The starting design was a nanobody (VHH) directed against a co-chaperone DjlA N-terminal domain-containing protein from unclassified Acidobacteriota. All structures were modeled, so every effect on binding is a prediction rather than a measurement.

Target sequence: MDEALLALLIGAMNANDHVSPEEGARAHNIIWSMRRFRRKSGETVERLIERMRQLIEEHGPERAVAAAARALPARLRKSAFAVAADLVLTDGRLEGSERRYLIALGHGLTLDSKIINGILEVMRVKNAI

Starting nanobody: QVQLVESGGGLVQPGGSLRLSCAASGSTISSYDMGWYRQAPGEQRESVASMNLFGNKYYADSVKGRFTISRDNAKNTVALQMNSLKPEDTAVYYCHAVRRTGPNPVDYWGQGTQVTVSS

Predicted complex (target, then binder):
């Protein structure tokens, strides 16, 4: 569960071709503000990151993220998509690779298109400022 | 903890090239976001290039197409290849490392190496 969620968030960060240090710091704050991750040891997180790095290297980022999406319980899928969208939409804009990632993620999570579009619009509005 | 030592700075004419290197010790860099910053006199330190632990690269607009960041995890080094140098690139260049695997990220900085681009 936590591995699948972390893998999705790592994938969202990797979808951005030009993650600035400021964007990296913002992503860090979003991930570590989540109640689910606050009590994880640094060693546990490093192990999950290394495992995800190996999966991405072996299968590519799209397949690694798709597997993580299928493993995610249904009750978490909207939240995972919302957090991933927040990470990706830092300036309120969807760039090519980021858009392709979010479309693939929405498909892998089997979310209704109305839910997908609603979450994207809220995050676009939130991140425009 | 990681310690960072830069090398490769110097004086070069406009249009020239330099390669900066950052040797890391005390920890492997494979778990770090690595980068290069620069600071000209009277200015704030600015990000020049970075590479996250997955290999995704960032470049400031002012250097895009001219500078290339690379890392060698086996040698525990990060490099910045700087081509087509301009007088505006004159600054002290700093190697930077951040471990982001816990709630309190820790930044590490090198001492810096001077790059001067002058006619």
């Amino acid at each position: 569960m936590d591995e699948a969620l972390l893998a999705l968030l790592i994938g969202a960060m990797n979808a951005n071709d030009h993650v600035s240090p400021e964007e990296g710091a913002r992503a860090h704050n979003i991930i570590w503000s989540m109640r689910r991750f606050r009590r994880k040891s640094g060693e546990t997180v490093e192990r999950l990151i290394e495992r995800m790095r190996q999966l991405i290297e072996e299968h590519g980022p799209e397949r690694a993220v798709a597997a993580a999406a299928r493993a995610l319980p249904a009750r978490l899928r909207k939240s995972a998509f919302a957090v991933a969208a927040d990470l990706v939409l830092t300036d309120g804009r969807l760039e090519g690779s980021e858009r392709r990632y979010l479309i693939a993620l929405g498909h892998g999570l089997t979310l209704d298109s109305k839910i997908i579009n609603g979450i994207l619009e809220v995050m676009r509005v939130k991140n425009a400022i | 903890q990681v310690q960072l030592v830069e090398s490769g700075g110097g004086l070069v004419q406009p249009g020239g090239s330099l390669r900066l290197s950052c040797a890391a010790s005390g920890s492997t860099i494979s778990s770090y976001d690595m980068g290069w910053y620069r600071q000209a006199p009277g200015e704030q330190r600015e990000s020049v290039a970075s590479m996250n632990l997955f290999g995704n690269k960032y470049y400031a607009d002012s250097v895009k197409g001219r500078f290339t960041i690379s890392r060698d995890n086996a040698k525990n080094t990060v490099a910045l290849q700087m081509n087509s140098l301009k007088p505006e690139d004159t600054a002290v260049y700093y190697c930077h490392a951040v471990r982001r695997t816990g709630p309190n990220p820790v930044d590490y900085w090198g001492q810096g190496t001077q790059v001067t681009v002058s006619s």

Numbering runs sequentially along each chain and follows no antibody scheme. The nanobody sat on a mostly helical surface. In CDR2, L53 touched target I49, F54 lay against target I10, N14, R53 and I56, and N56 hydrogen-bonded to the target N14 backbone. Binder Y58 covered target V19, S20 and P21. In CDR3, R99 formed a salt bridge and T101 a hydrogen bond with target E46, while R100, G102, P103 and P105 gathered around target H28.

## Design 1: L53F+Y58R

As a variant of the starting design, L53F+Y58R was a weaker predicted binder. Both mutations changed CDR2 contacts: the leucine had touched target I49, and the tyrosine target V19, S20 and P21. The variant could not be placed reliably, which left the cause unresolved, and the starting design remained the running best.

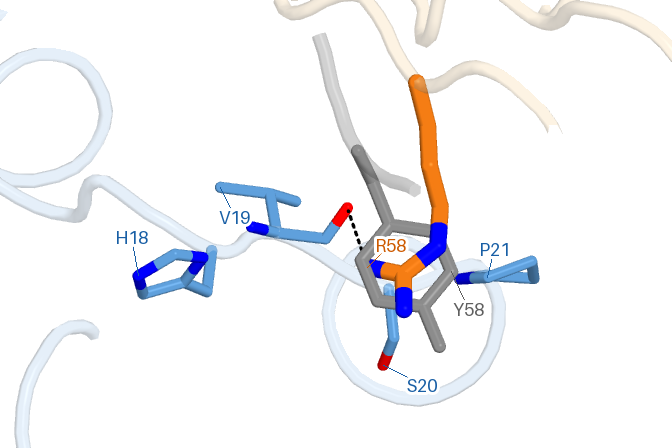
Y58R beside target H18, V19, S20 and P21, with the old side chain in gray, the new one in orange and target residues in blue. Only one of the repeated predictions is pictured each time, with dashes for its possible hydrogen bonds; the text counts only contacts that most of the models share.

## Design 2: P103T

Once P103T was in the sequence, predicted affinity was higher. The CDR3 proline had touched target W32 and made a backbone hydrogen bond to target H28, whereas the threonine held no consistent contact. CDR1 became engaged, with S31 hydrogen-bonding to target E46 and D33 to target H28, while F54 and N56 lost their contacts with target N14. Removing the rigid proline may have let the binder settle differently. This became the running best.

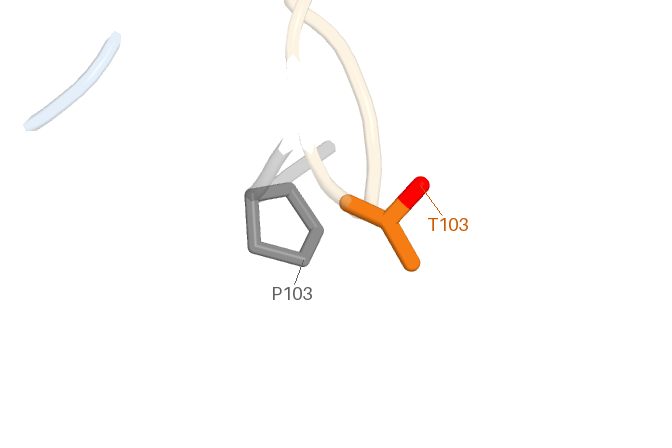
P103T, with the old binder laid onto the new pose and no target residue near enough to draw.

## Design 3: L53F+Y59R

L53F+Y59R was expected to weaken the complex. In CDR2, F53 exchanged the leucine's contact with target H28 for one with target W32, and R59 made a backbone hydrogen bond to target H18, which the tyrosine had only grazed. However, binder S31 and D33 lost their newly acquired hydrogen bonds, which plausibly outweighed these additions. Neither mutation was kept.

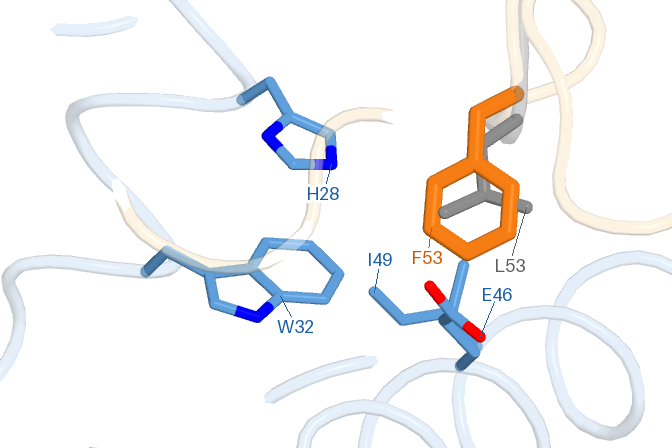
L53F among target H28, W32, E46 and I49.

## Design 4: R99N+T101K

R99N+T101K produced much weaker predicted binding and was discarded. It replaced the CDR3 residues that had formed a salt bridge (R99) and a hydrogen bond (T101) with target E46. No dependable model of the complex emerged, so it was unclear whether the lysine could make up for the lost arginine charge.

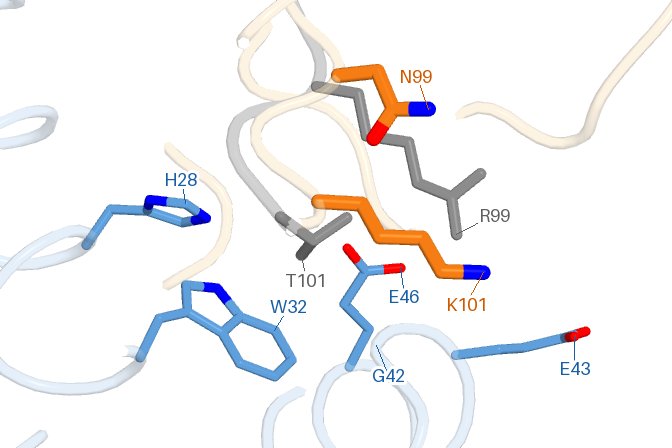
R99N and T101K near target H28, W32, G42, E43 and E46.

## Design 5: S31D+D33E

Compared with the running best, S31D+D33E was predicted to be a much weaker binder and was dropped. Its position on the target was uncertain. In CDR1, aspartate at 31 would put a negative charge where serine had bonded to the acidic target E46, and glutamate at 33 lengthened the side chain that had met target H28. Either could have been responsible.

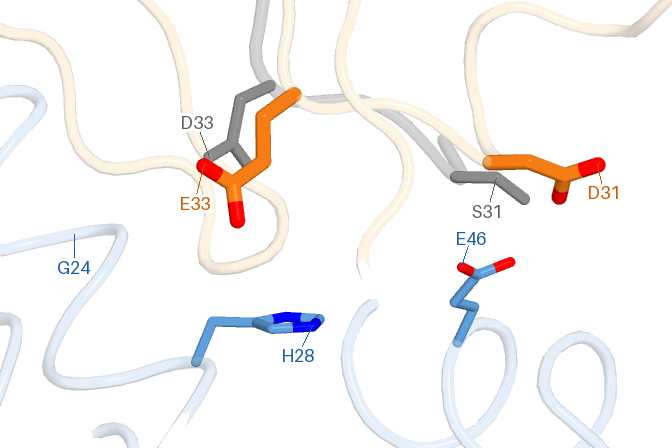
S31D and D33E near target G24, H28 and E46.

## Design 6: R100Y+T101Y

With R100Y+T101Y in CDR3, predicted affinity was much higher. Y100 lay against target A25 and H28, as the arginine had. Y101 made no lasting contact, giving up the threonine's hydrogen bond to target E46. An aromatic ring may suit the histidine better than a positively charged side chain, but the contacts did not explain so large a gain or apportion it. Both tyrosines entered the running best.

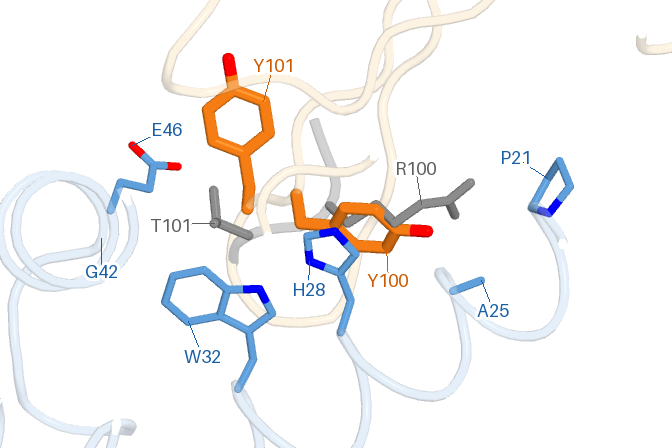
R100Y and T101Y with target P21, A25, H28, W32, G42 and E46.

## Design 7: L53I+N56G

L53I+N56G was expected to strengthen the complex. In CDR2, I53 retained the leucine's contacts with target H28 and I49. N56 had by now lain against target M13 and V19 and bonded to the M13 backbone; G56 instead used its own backbone to hydrogen-bond to target N14. Glycine may have allowed a closer approach, although the isoleucine could also have contributed. Binder Y100 lost touch with target A25. The pair was carried into the running best.

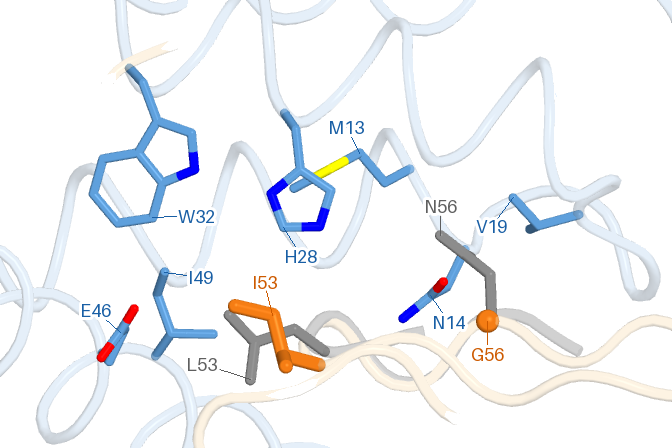
L53I and N56G with target M13, N14, V19, H28, W32, E46 and I49.

## Design 8: F54M

F54M resulted in much weaker modeled binding. The CDR2 phenylalanine had nestled among target M13, A27, H28, I31 and I49, with a backbone hydrogen bond to target N14. Methionine touched target I10, M13 and I31 but lost the rest, and binder R71 came close to the like-charged target R53. A flexible chain apparently could not fill this largely hydrophobic site as the flat ring did, so F54 stayed.

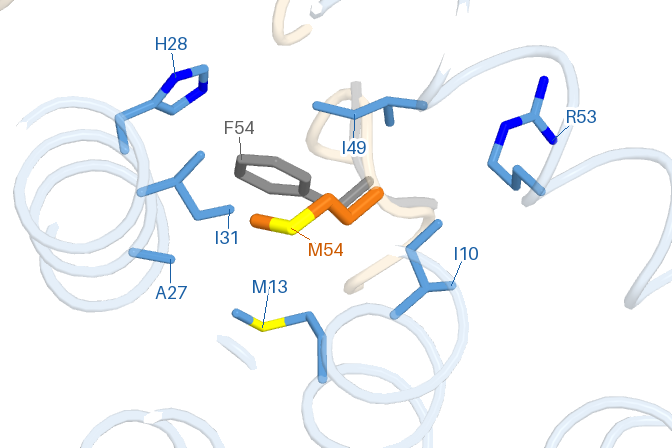
F54M among target I10, M13, A27, H28, I31, I49 and R53.

## Design 9: G56A+K57R

As a variant of the running best, G56A+K57R was a weaker predicted binder and was set aside. A56 touched target V19 but lacked the glycine's hydrogen bond to target N14. R57 only skirted the target loop from D17 to V19, where K57 had bonded backbone to backbone with V19. The added methyl group or the bulkier arginine may have pushed CDR2 out of position.

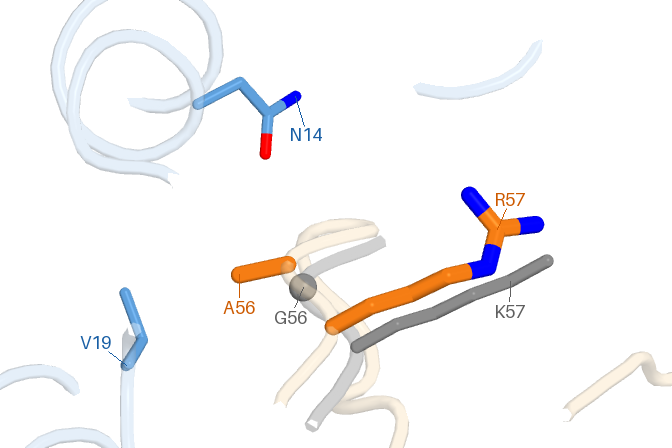
G56A and K57R beside target N14 and V19.

## Design 10: G56Y+T103Y

Once G56Y+T103Y was introduced, predicted affinity was far lower. Large rings replaced the CDR2 glycine bonded to target N14 and the CDR3 threonine, which in the running best rested against target W32. Crowding at either site was plausible, but the modeled arrangement was too uncertain to show it. Neither tyrosine was retained.

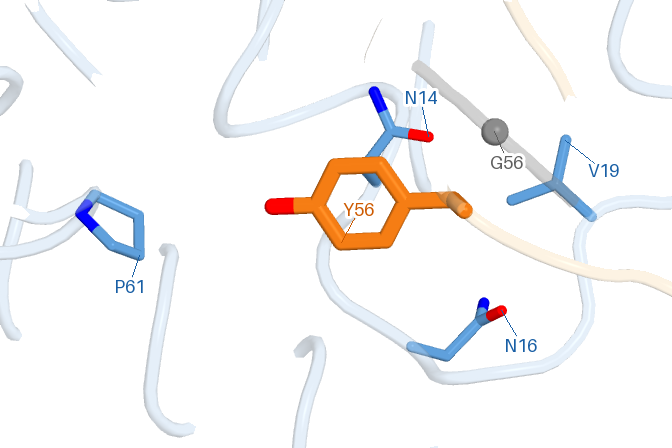
G56Y near target N14, N16, V19 and P61.

## Design 11: I53S+R99S

I53S+R99S was expected to weaken the complex greatly and was not adopted. Small polar serines replaced both the CDR2 side chain that touched target H28 and I49 and the CDR3 charge that paired with target E46. No trustworthy binding geometry was found, and the effects of the hydrophobic and electrostatic losses could not be separated.

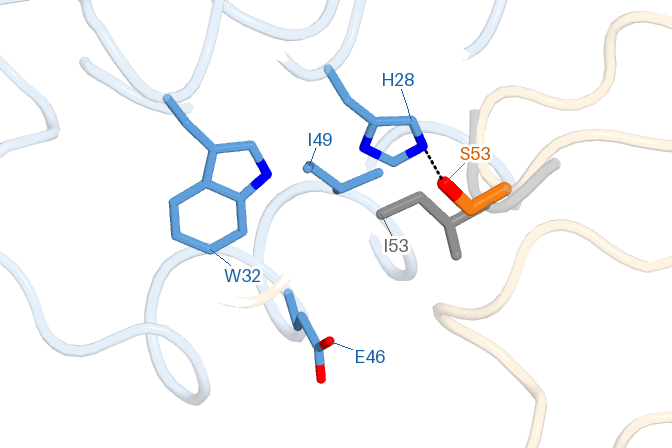
I53S near target H28, W32, E46 and I49.

## Design 12: S31R+G56A

What S31R+G56A produced was weaker predicted binding. In CDR1, R31 formed a salt bridge with target E43 but lacked the serine's hydrogen bond to target E46. A56 again traded the bond to target N14 for contact with target V19. Binder N73 lost its hydrogen bond to target E50, binder S30 gained one, and binder R71 approached target R53. The new salt bridge evidently did not offset the other changes, and the running best stood.

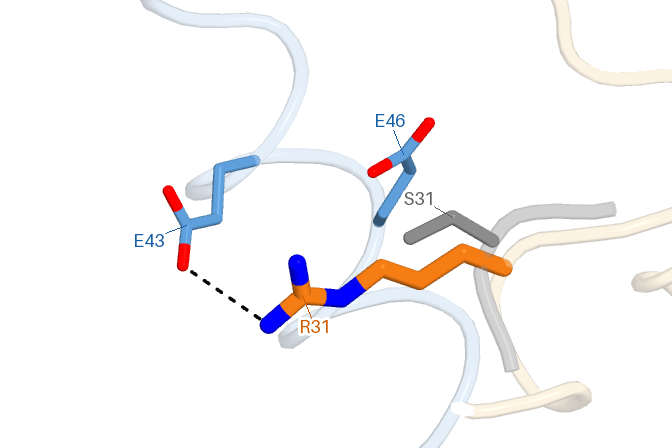
S31R beside target E43 and E46.

## Design 13: Y100R+T103P

Relative to the running best, Y100R+T103P was predicted to be a much weaker binder and was rejected. Restoring these original CDR3 residues moved the nanobody on the target. P103 still touched target W32, but R100 lay against target G24 with a backbone bond to H28, where the tyrosine had rested on target H28 and W32. Binder S31 and D33 lost their hydrogen bonds, consistent with the idea from design 2 that this loop influenced how CDR1 engaged.

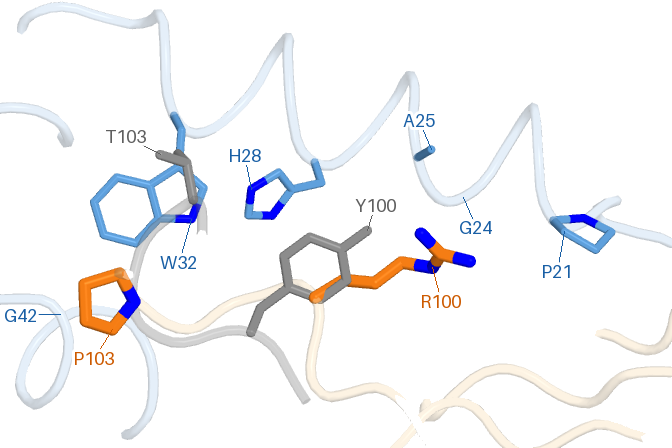
Y100R and T103P with target P21, G24, A25, H28, W32 and G42, the old binder laid onto the new pose.

## Design 14: R99Q+T103S

With R99Q+T103S in place, computed affinity was much lower. The neutral glutamine scarcely reached target E46, the arginine's salt-bridge partner. Serine, lacking threonine's methyl group, made no sustained contact with target W32, and binder Y100 lost that tryptophan too. CDR3 thus appeared to loosen at both sites, and neither mutation went forward.

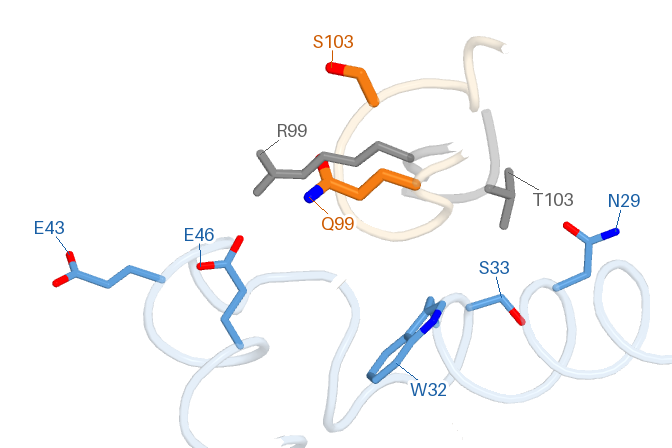
R99Q and T103S near target N29, W32, S33, E43 and E46.

## Design 15: R99H

R99H was expected to weaken the complex substantially and was not kept. Histidine, shorter and mostly uncharged, lost the salt bridge to target E46 and found no regular partner. Binder F54 also exchanged target A27 and I49 for target I10 and W32. This single mutation isolated position 99 and suggested that its long, positive side chain helped hold the wider interface in place.

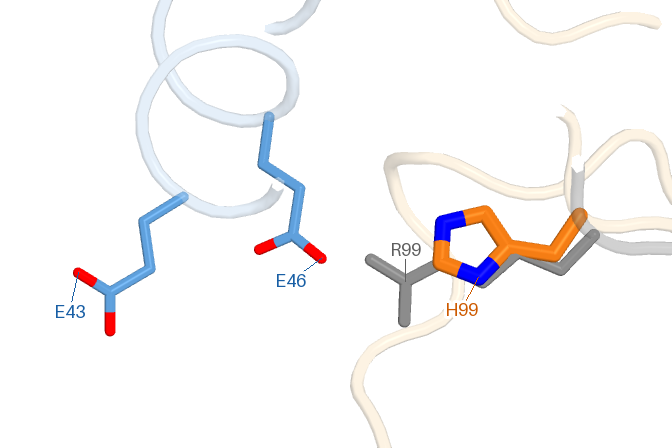
R99H near target E43 and E46.

## Design 16: D33N

D33N led to much weaker predicted binding, and the variant had no reliable placement on the target. The CDR1 aspartate had touched and hydrogen-bonded to target H28. Since asparagine is nearly the same size, the result pointed to a need for the carboxylate, probably as a charged hydrogen-bond acceptor for the histidine. D33 was retained.

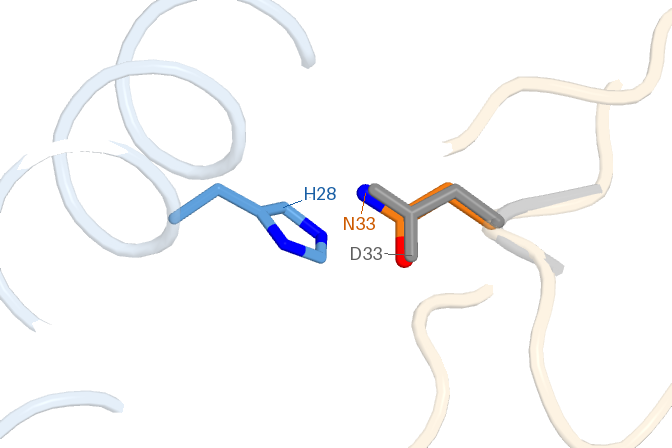
D33N beside target H28, with the variant laid onto the earlier design's pose.

## Design 17: Y58S

As a variant of the running best, Y58S was a weaker predicted binder and was passed over. The CDR2 tyrosine had covered target S20 and P21, whereas serine touched only target H18. Aromatic rings stack well against proline, and losing that surface probably accounted for the decline.

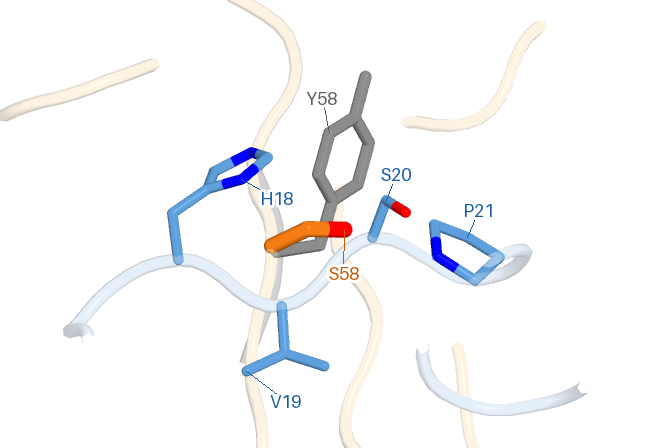
Y58S beside target H18, V19, S20 and P21.

## Design 18: I53F

Once I53F was in the sequence, predicted affinity was much lower. The CDR2 ring kept the isoleucine's contacts with target H28 and I49, reached target W32 and E46, and added a backbone hydrogen bond to target R53. However, binder G56 lost its bond to target N14, and binder R71 drew near the positive target R53. The extra bulk seemed to displace CDR2 despite the added contacts, and I53 was kept.

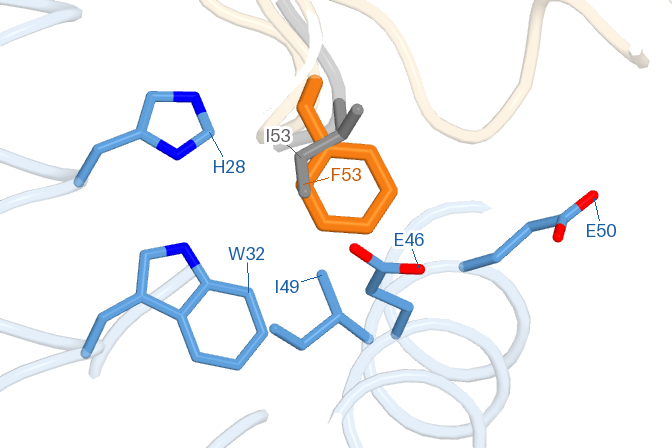
I53F among target H28, W32, E46, I49 and E50.

## The best design and what the target favored

Design 7 was the best overall. It carried L53I+N56G+R100Y+T101Y+P103T, had a confidently modeled interface and was predicted to bind far more strongly than the starting design.

Final nanobody: QVQLVESGGGLVQPGGSLRLSCAASGSTISSYDMGWYRQAPGEQRESVASMNIFGGKYYADSVKGRFTISRDNAKNTVALQMNSLKPEDTAVYYCHAVRYYGTNPVDYWGQGTQVTVSS

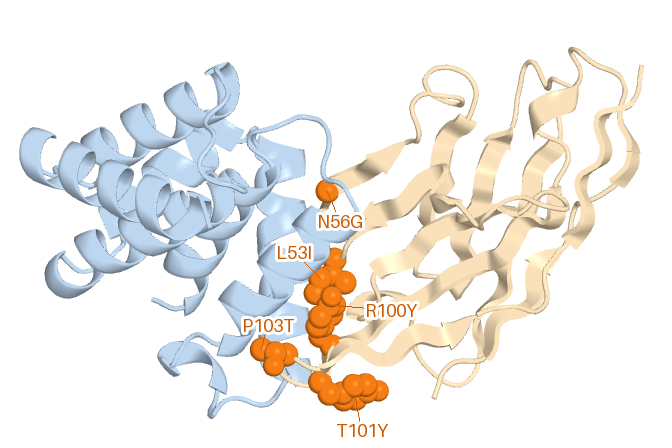
The final complex, with the target in pale blue, the binder in pale orange and the side chains that differ from the start as orange spheres.

The predictions favored a binder built around target H28, target E46 and the nearby hydrophobic surface. Single mutations gave the clearest evidence, supporting aspartate at binder position 33 for target H28, arginine at 99 for target E46, and phenylalanine at 54 among target M13, A27, I31 and I49. They also supported an aliphatic side chain at binder position 53, tyrosine at 58 over target P21, and threonine rather than proline at 103.

Paired mutations suggested, less directly, glycine at binder position 56 beside target N14, serine at 31 beside target E46, and tyrosines at 100 and 101, of which only the former lay against target H28 and W32. Binder K57, K64 and N73 completed the interface at target V19, H18 and E50, respectively.

The predictions argued against neutralizing binder D33 or R99, removing the rings at 54 or 58, placing phenylalanine at 53 or enlarging G56. Added contacts did not help in designs that also lost the hydrogen bonds of CDR1 or G56, or that brought binder R71 close to target R53.